Scientist: A tyrosine near the target's N-terminus meets both an arginine and an isoleucine from our 79-residue minibinder. The target is translation initiation factor 2 subunit beta from a Candidatus Woesearchaeota archaeon.

The target sequence is: MAFKHKYEDMLKKAYKQLPEVEATDSRFEIPKVHGRLQGNRTIITNFNQIASYLRRDESHFLKFMVRELATTCEVNNGAATFVGKHSPSVLNTKIEKYVKEFVLCKQCGKPDTELIVEKDDTFKRCEACGSKVSIRSIK

The starting binder is: GGFTEKDIYELIEKYKKEIVKAFGLDEDDFEKFFNKEGRKRVEEIVDLFKNGILSEKEVKRRVARAVIRIYLKYALENQ

Structure prediction before any mutation:
């Protein structure tokens, strides 16, 4: 309780110094998958760019996608190659699921969040409202 | 008007100075901390901009939030 209020107070004071944070156009448009099929494999050429846009480590995003597609993947030069034939529609749907669960703040709905790992626990910290909530680890 | 990669770095310096002044920080100490803790986030913003993924407005927002985030980490770790 005391730590939560201190962080939120510090966040509010910092926002007053840089009002341009509040003047953003609020567009959050997840890049669509750029991909192709190559035999029994699906290549997402902009995989790293999507992770970077979401402010997530490529490894965390990859682990989610591997689990959701029930497959294996190799990443090379920012492109991800998944075993199996996966349509762009399915891939973009899984990415939207990732965003809802791991990126969007449950309290304010903004995507300005980060993941914090403390020992065996993972938390989502909102940079906009200061919310910190426990979230599941991807196994 | 041509917003460029150089403008991103100038904006970062501007926001760092504003935070240093507003909170009475040691400028050299915060600069060292920022260079250590903020490098990856800055590189990601620059890369997304260069690839046309972020607009100028989105860059300005992300830069401001990055500076604030690093300031909060600095303040909490230094007492």
């Amino acid at each position: 309780m005391a730590f939560k209020h201190k962080y939120e107070d510090m966040l509010k004071k910092a926002y007053k110094q840089l009002p341009e944070v509040e003047a953003t156009d609020s567009r959050f448009e997840i890049p669509k998958v750029h991909g192709r099929l190559q035999g029994n494999r699906t290549i997402i050429t902009n995989f790293n760019q999507i992770a970077s846009y979401l402010r997530r480590d490529e490894s965390h995003f990859l682990k989610f996608m591997v689990r959701e597609l029930a497959t294996t993947c190799e990443v090379n030069n920012g492109a991800a190659t998944f075993v199996g034939k996966h349509s762009p529609s399915v891939l973009n749907t899984k990415i939207e699921k990732y965003v809802k669960e791991f990126v969007l703040c449950k309290q304010c709905g903004k995507p300005d969040t980060e993941l914090i790992v403390e020992k065996d626990d993972t938390f989502k910290r909102c940079e906009a409202c200061g919310s910190k909530v426990s979230i599941r680890s991807i196994k | 008007g041509g917003f460029t990669e150089k403008d991103i770095y100038e904006l970062i310096e501007k926001y760092k100075k504003e935070i240093v002044k507003a909170f009475g920080l040691d400028e050299d100490d915060f600069e060292k901390f920022f260079n250590k803790e903020g490098r990856k986030r800055v590189e990601e913003i620059v890369d997304l901009f260069k690839n046309g993924i972020l607009s100028e407005k989105e860059v300005k927002r992300r830069v401001a939030r990055a500076v604030i985030r690093i300031y909060l980490k600095y303040a909490l770790e230094n007492q």

Colleague: That is target Tyr15, and both partners come from the binder's third helix. Every structure we discuss is a computational estimate rather than a measurement, as is every gain, loss or neutral effect.

Scientist: Would Glu58→Tyr and Ile68→Val, both in that helix, hurt how this binder sticks?

Colleague: Yes, they are predicted to hurt badly. Binder Ile68 rests against target Ala14, Tyr15 and Leu18, while Glu58 only grazes the target. The shorter valine may underfill that hydrophobic patch, but the mutant cannot be placed reliably on the target, and neither replacement can be blamed alone.

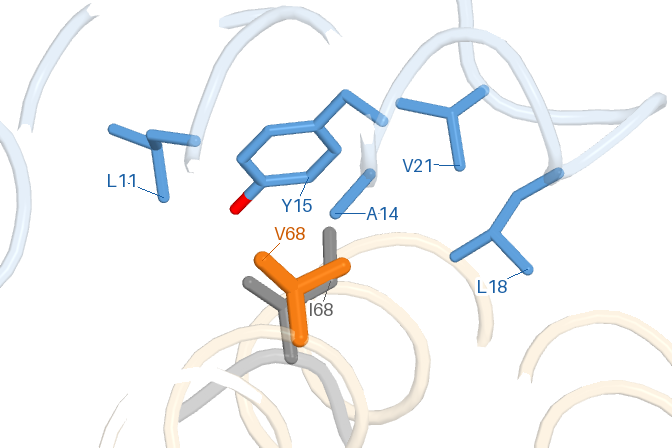
Binder Ile68→Val is shown near target Ala14, Tyr15 and Leu18, with the old side chain gray, the new one orange and target residues blue. In every panel, a dashed line is a polar contact in that particular model; a bond that most other predictions lack is treated as absent in the text.

Scientist: Does Glu44→Arg, in the binder's second helix, weaken binding?

Colleague: No, predicted binding looks unaffected. The glutamate only brushes target Ser52, whereas arginine lies against target Arg55, hydrogen-bonds to the Arg56 backbone and forms a salt bridge with Asp57. Losses elsewhere, including binder Tyr15's hydrogen bond to target Glu20, may cancel the benefit. The starting design remains the current lead.

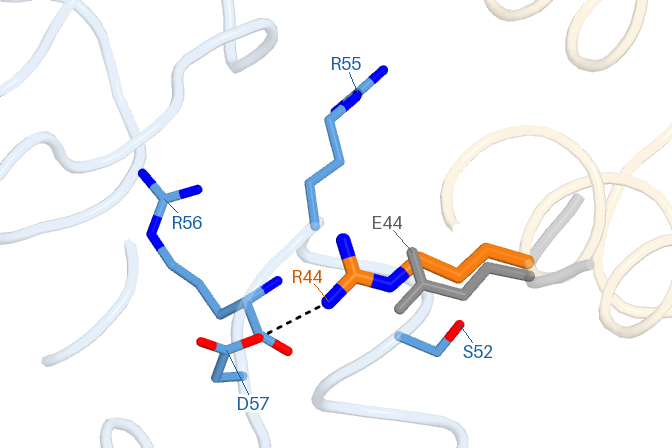
Binder Glu44→Arg is shown with target Ser52, Arg55, Arg56 and Asp57.

Scientist: Is the Val59→Ala mutant a better binder than the current lead?

Colleague: No, they are predicted to be on par. Neither side chain keeps a lasting contact with the target from this third-helix position, which probably explains why trimming it matters little. Valine stays.

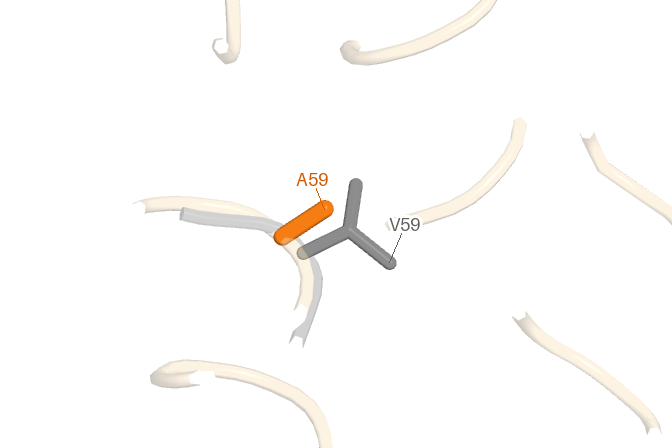
Binder Val59→Ala is shown with no target residue close enough to draw.

Scientist: Do Leu48→Gln and Leu72→Lys together reduce the binder's hold?

Colleague: Yes, the modelled hold is reduced. In the second helix, position 48 trades packing against target Ser52 and Tyr53 for hydrogen bonds to Ser52. In the third, Leu72 touches target Tyr7, Met10 and Leu11, but lysine keeps only Leu11. Both replacements give up nonpolar packing, so either could be responsible.

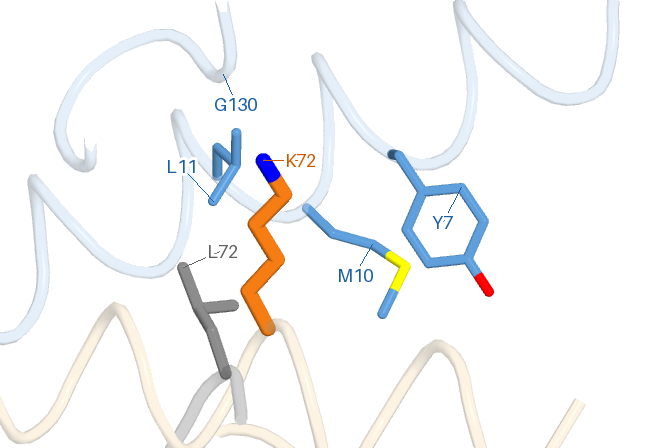
Binder Leu72→Lys is shown with target Tyr7, Met10 and Leu11.

Scientist: Would Leu48→Asn with Leu54→Glu hurt binding?

Colleague: Yes, a large loss is predicted. Binder Leu48 and Leu54, the latter in the loop after the second helix, both lean on target Tyr53. Polar side chains probably cover that aromatic ring poorly, though this mutant has no dependable bound structure to show what happens.

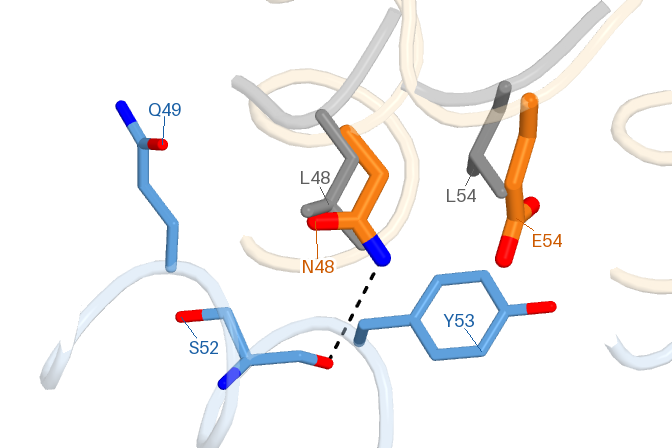
Binder Leu48→Asn and Leu54→Glu are shown with target Gln49, Ser52 and Tyr53.

Scientist: Does Leu54→Asn with Arg65→His weaken binding?

Colleague: Yes, it is expected to. The loop asparagine lets go of target Tyr53. In the third helix, histidine keeps Arg65's hydrogen bond to target Tyr15, but loses its packing and its salt bridge with target Asp112. Histidine is shorter and mostly neutral, which fits, although the two effects cannot be separated.

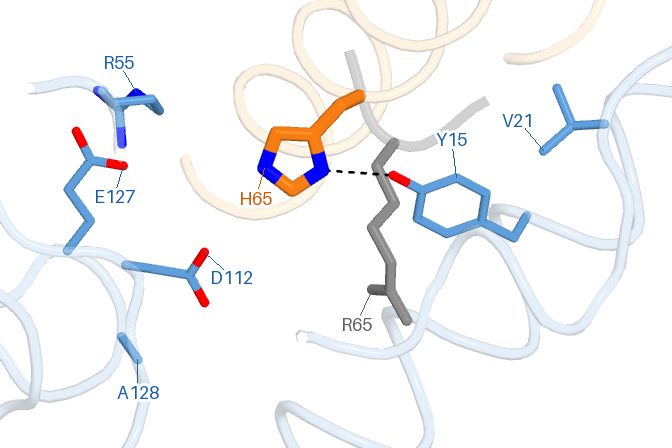
Binder Arg65→His is shown with target Tyr15, Val21 and Asp112.

Scientist: Is the Leu72→Phe mutant better than the current lead?

Colleague: No, it is predicted to be a poorer binder. Phenylalanine touches target Tyr7, Met10 and Leu11, just as leucine does, but salt bridges from binder Lys40 and Arg41 to target Asp57 and Glu127 disappear. Perhaps the rigid, bulky ring shifts how the binder sits.

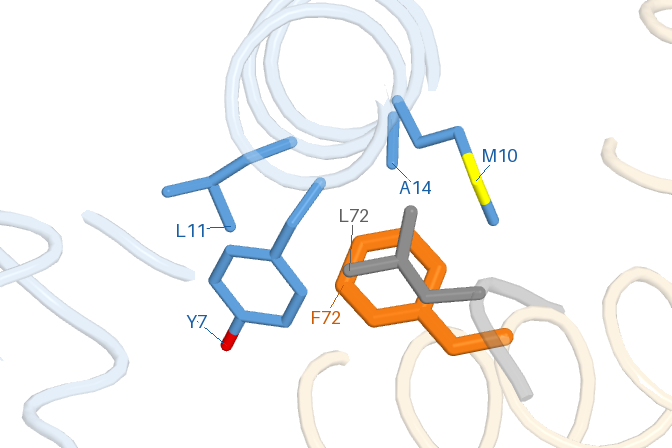
Binder Leu72→Phe is shown with target Tyr7, Met10, Leu11 and Ala14.

Scientist: Does combining Arg41→Lys with Leu72→Phe reduce the hold?

Colleague: Yes, the computed hold is weaker than the current lead's. Arg41, in the second helix, pairs with target Glu127, while lysine finds no regular partner. Phenylalanine again keeps leucine's neighbours. Since it loses that same bridge and fares worse by itself, the lysine's share is unclear.

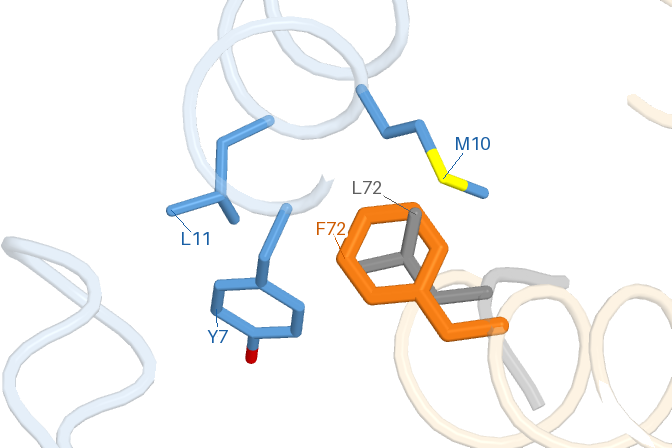
Binder Leu72→Phe is shown with target Tyr7, Met10 and Leu11.

Scientist: Would Leu72→Met hurt how the binder sticks?

Colleague: No, it is actually predicted to help, and this mutant becomes the current lead. Methionine meets the same target residues, Tyr7, Met10 and Leu11, so the contacts alone do not explain the gain. Its flexible, unbranched chain may settle into this hydrophobic patch more comfortably than leucine or phenylalanine.

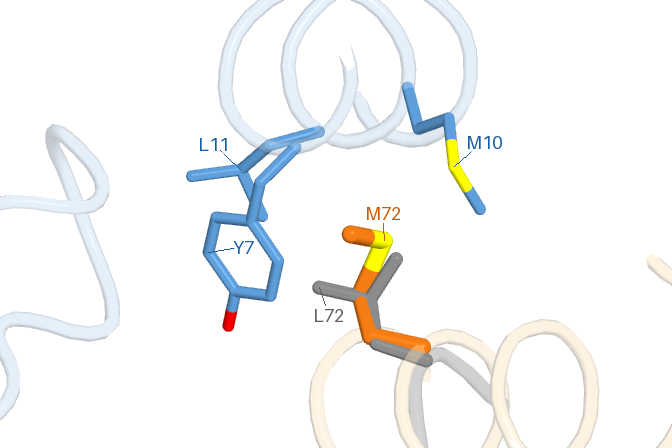
Binder Leu72→Met is shown with target Tyr7, Met10 and Leu11.

Scientist: Does Met72→Ala weaken binding?

Colleague: Yes, predicted binding falls sharply. Alanine still touches target Tyr7, Met10 and Leu11, but a lone methyl group buries much less surface than methionine. The patch apparently needs to be filled as well as touched.

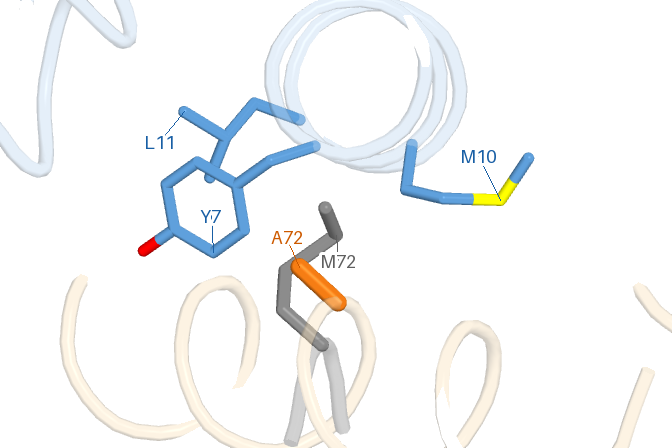
Binder Met72→Ala is shown with target Tyr7, Met10 and Leu11.

Scientist: Is the Arg41→Val mutant a better binder than the current lead?

Colleague: No, it is modelled as poorer. In the current lead, Arg41 forms salt bridges with target Glu114 and Glu127, while the short, uncharged valine makes no sustained contact. Reaching those acids seems to outweigh sitting near the positive charge of target Arg55.

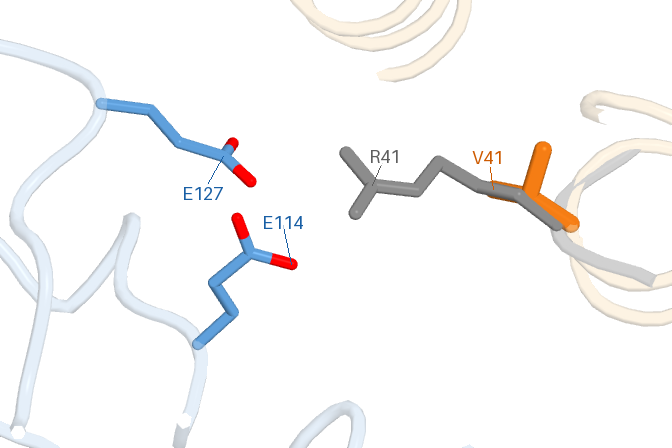
Binder Arg41→Val is shown with target Glu114 and Glu127.

Scientist: Do Glu18→Arg and Lys57→Glu reduce the hold?

Colleague: No, the predicted hold becomes firmer, and both join Met72 in the current lead. In the first helix, Glu18 hardly reaches the target. Arginine hydrogen-bonds to the backbone of target Gln17, lies along Leu18 and pairs with Glu20. Binder position 57, in the third helix, only skims target Asp25 with either charge. The new contacts point toward the arginine, but this mutant does not isolate it.

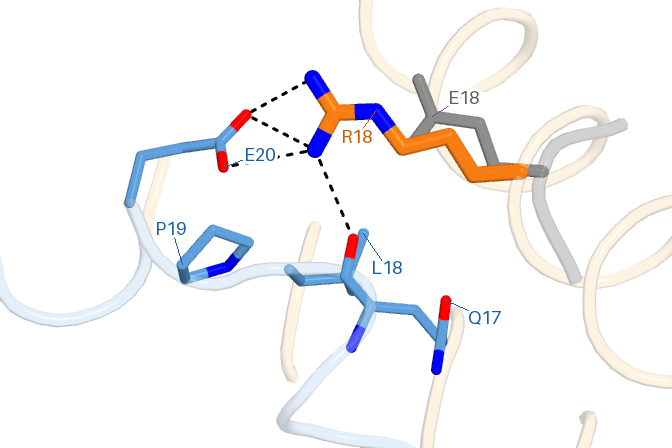
Binder Glu18→Arg is shown with target Gln17, Leu18, Pro19 and Glu20.

Scientist: Would Arg65→Tyr hurt binding?

Colleague: Yes, it is predicted to hurt. Tyrosine keeps the packing against target Tyr15, Asp112 and Ala128 and adds Val21, but loses the hydrogen bond to Tyr15 and the salt bridge with Asp112. Histidine also lacks that bridge, suggesting that this spot favors a long, positively charged side chain.

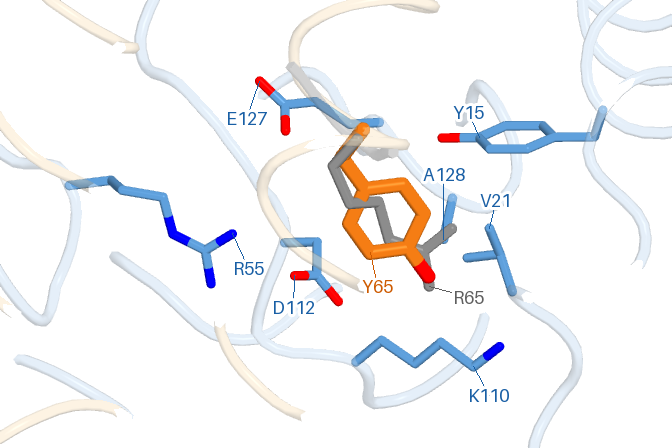
Binder Arg65→Tyr is shown with target Tyr15, Val21, Asp112 and Ala128.

Scientist: Does Met72→Arg weaken binding?

Colleague: Yes, greatly, according to the prediction. Arginine gains a hydrogen bond to target Tyr7 and salt bridges with Glu114 and Glu127. However, it leaves target Met10 and approaches the like-charged Arg125, while binder Arg41 loses its bridge to Glu127. The new pairings probably cannot repay the cost of placing a charge on a hydrophobic patch.

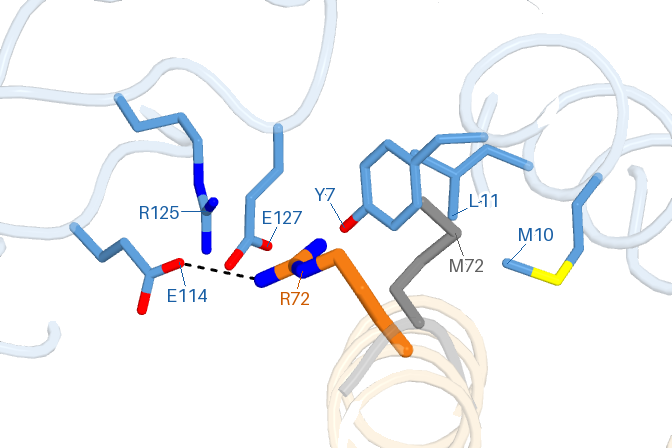
Binder Met72→Arg is shown with target Tyr7, Met10, Leu11, Glu114, Arg125 and Glu127.

Scientist: Is the Arg69→Asn mutant, altered in the third helix, better than the current lead?

Colleague: Yes, it is predicted to be the better binder, so it takes over. Arg69 lies against target Glu114 and Glu127, forming a salt bridge with the former. Asparagine stays against Glu127 and hydrogen-bonds to its backbone, while binder Lys73 picks up Glu114. The gain may come from adding a backbone bond while a neighbour preserves the charge pairing.

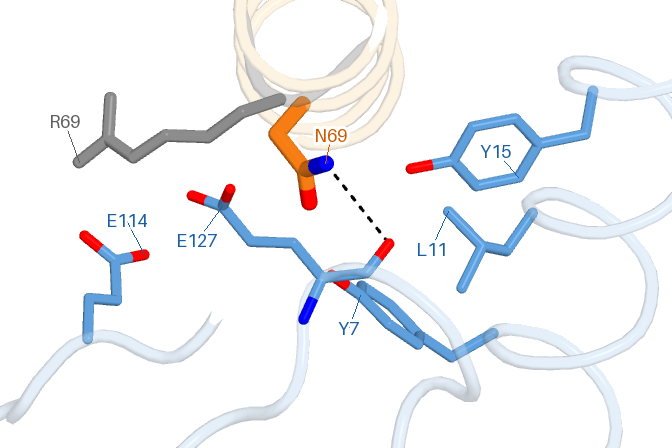
Binder Arg69→Asn is shown with target Tyr15, Glu114 and Glu127.

Scientist: Do Phe23→His and Arg62→Lys reduce the hold?

Colleague: Yes, the computed hold is much reduced. Phe23, in the first helix, covers target Lys13, Ala14 and Gln17, but the more polar histidine keeps only Lys13. Arg62, in the third, rests on target Tyr53 and hydrogen-bonds to its backbone, and lysine does neither. Either loss, or both, could account for the drop.

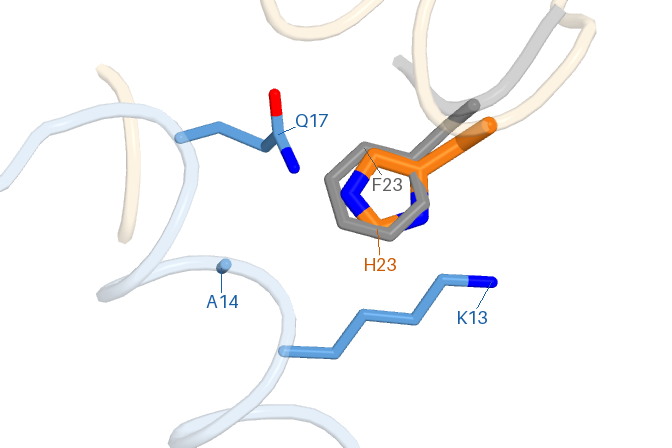
Binder Phe23→His is shown with target Lys13, Ala14 and Gln17.

Scientist: Would Arg62→Trp hurt how the binder sticks?

Colleague: Yes, it is expected to hurt. Tryptophan still touches target Tyr53 but lacks the backbone hydrogen bond, and binder Arg61 loses its salt bridge with target Asp112. Together with the lysine mutant, this suggests that arginine's reach and hydrogen-bonding tip matter here.

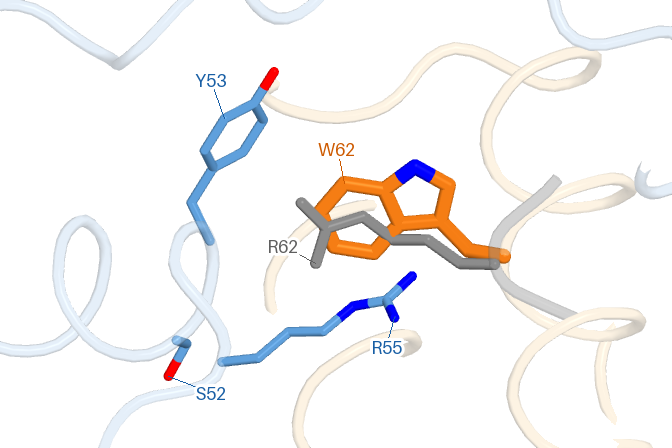
Binder Arg62→Trp is shown with target Ser52, Tyr53 and Arg55.

Scientist: Does Arg18→Leu weaken binding?

Colleague: No, modelled binding is about the same, so arginine stays. Leucine gives up the hydrogen bond to target Gln17 and the bridge to Glu20, but nestles against target Leu18, as binder Ile19 now does too. Nonpolar packing may make up for the lost polar contacts.

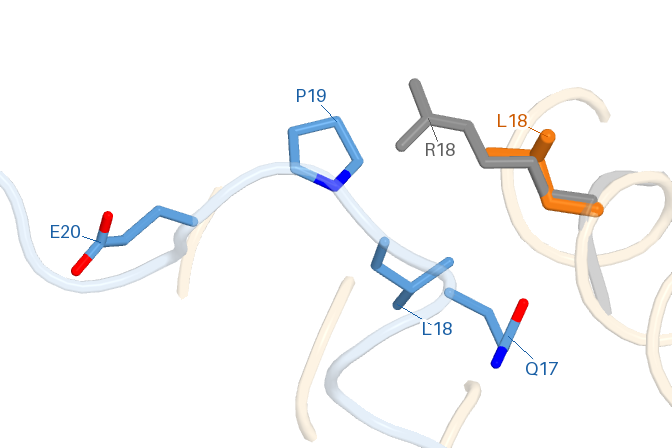
Binder Arg18→Leu is shown with target Gln17, Leu18, Pro19 and Glu20.

Scientist: Which design comes out best overall?

Colleague: The one carrying Glu18→Arg, Lys57→Glu, Arg69→Asn and Leu72→Met. It is predicted to bind far better than the start, and its interface is modelled with confidence.

Its sequence is: GGFTEKDIYELIEKYKKRIVKAFGLDEDDFEKFFNKEGRKRVEEIVDLFKNGILSEEEVKRRVARAVINIYMKYALENQ

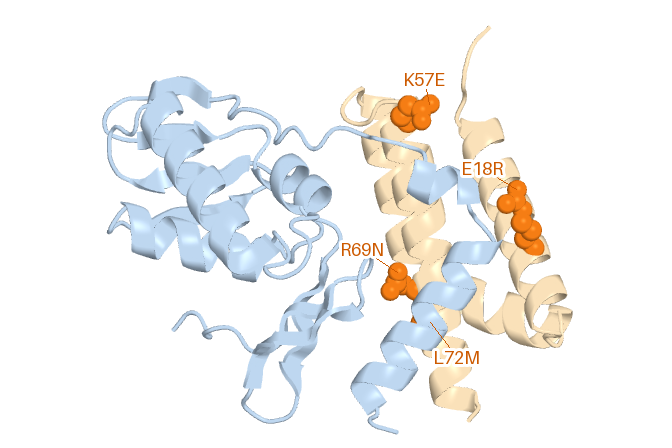
The whole final complex is shown with the target pale blue, the binder pale orange and the side chains that differ from the start as orange spheres.

Scientist: So what does this target want from a binder?

Colleague: The predictions favor a sizeable, flexible, nonpolar side chain at binder position 72, against target Tyr7, Met10 and Leu11. Methionine does best among those tried, while a rigid ring, a tiny group or a positive charge fares poorly. They also favor keeping binder Ile68 and Phe23 around target Ala14, and binder Leu48 and Leu54 on target Tyr53, though that evidence comes only from paired replacements.

Among polar contacts, they favor binder arginines at 41 for target Glu127, at 62 for the Tyr53 backbone, and at 65 for Tyr15 and Asp112, plus asparagine at 69 for the Glu127 backbone. Binder position 18 accepts arginine or leucine, and 44 and 59 tolerate the replacements tried. On these predictions, avoid swapping the arginines at 62 and 65 for aromatic bulk, and avoid buying extra salt bridges at the expense of hydrophobic fit.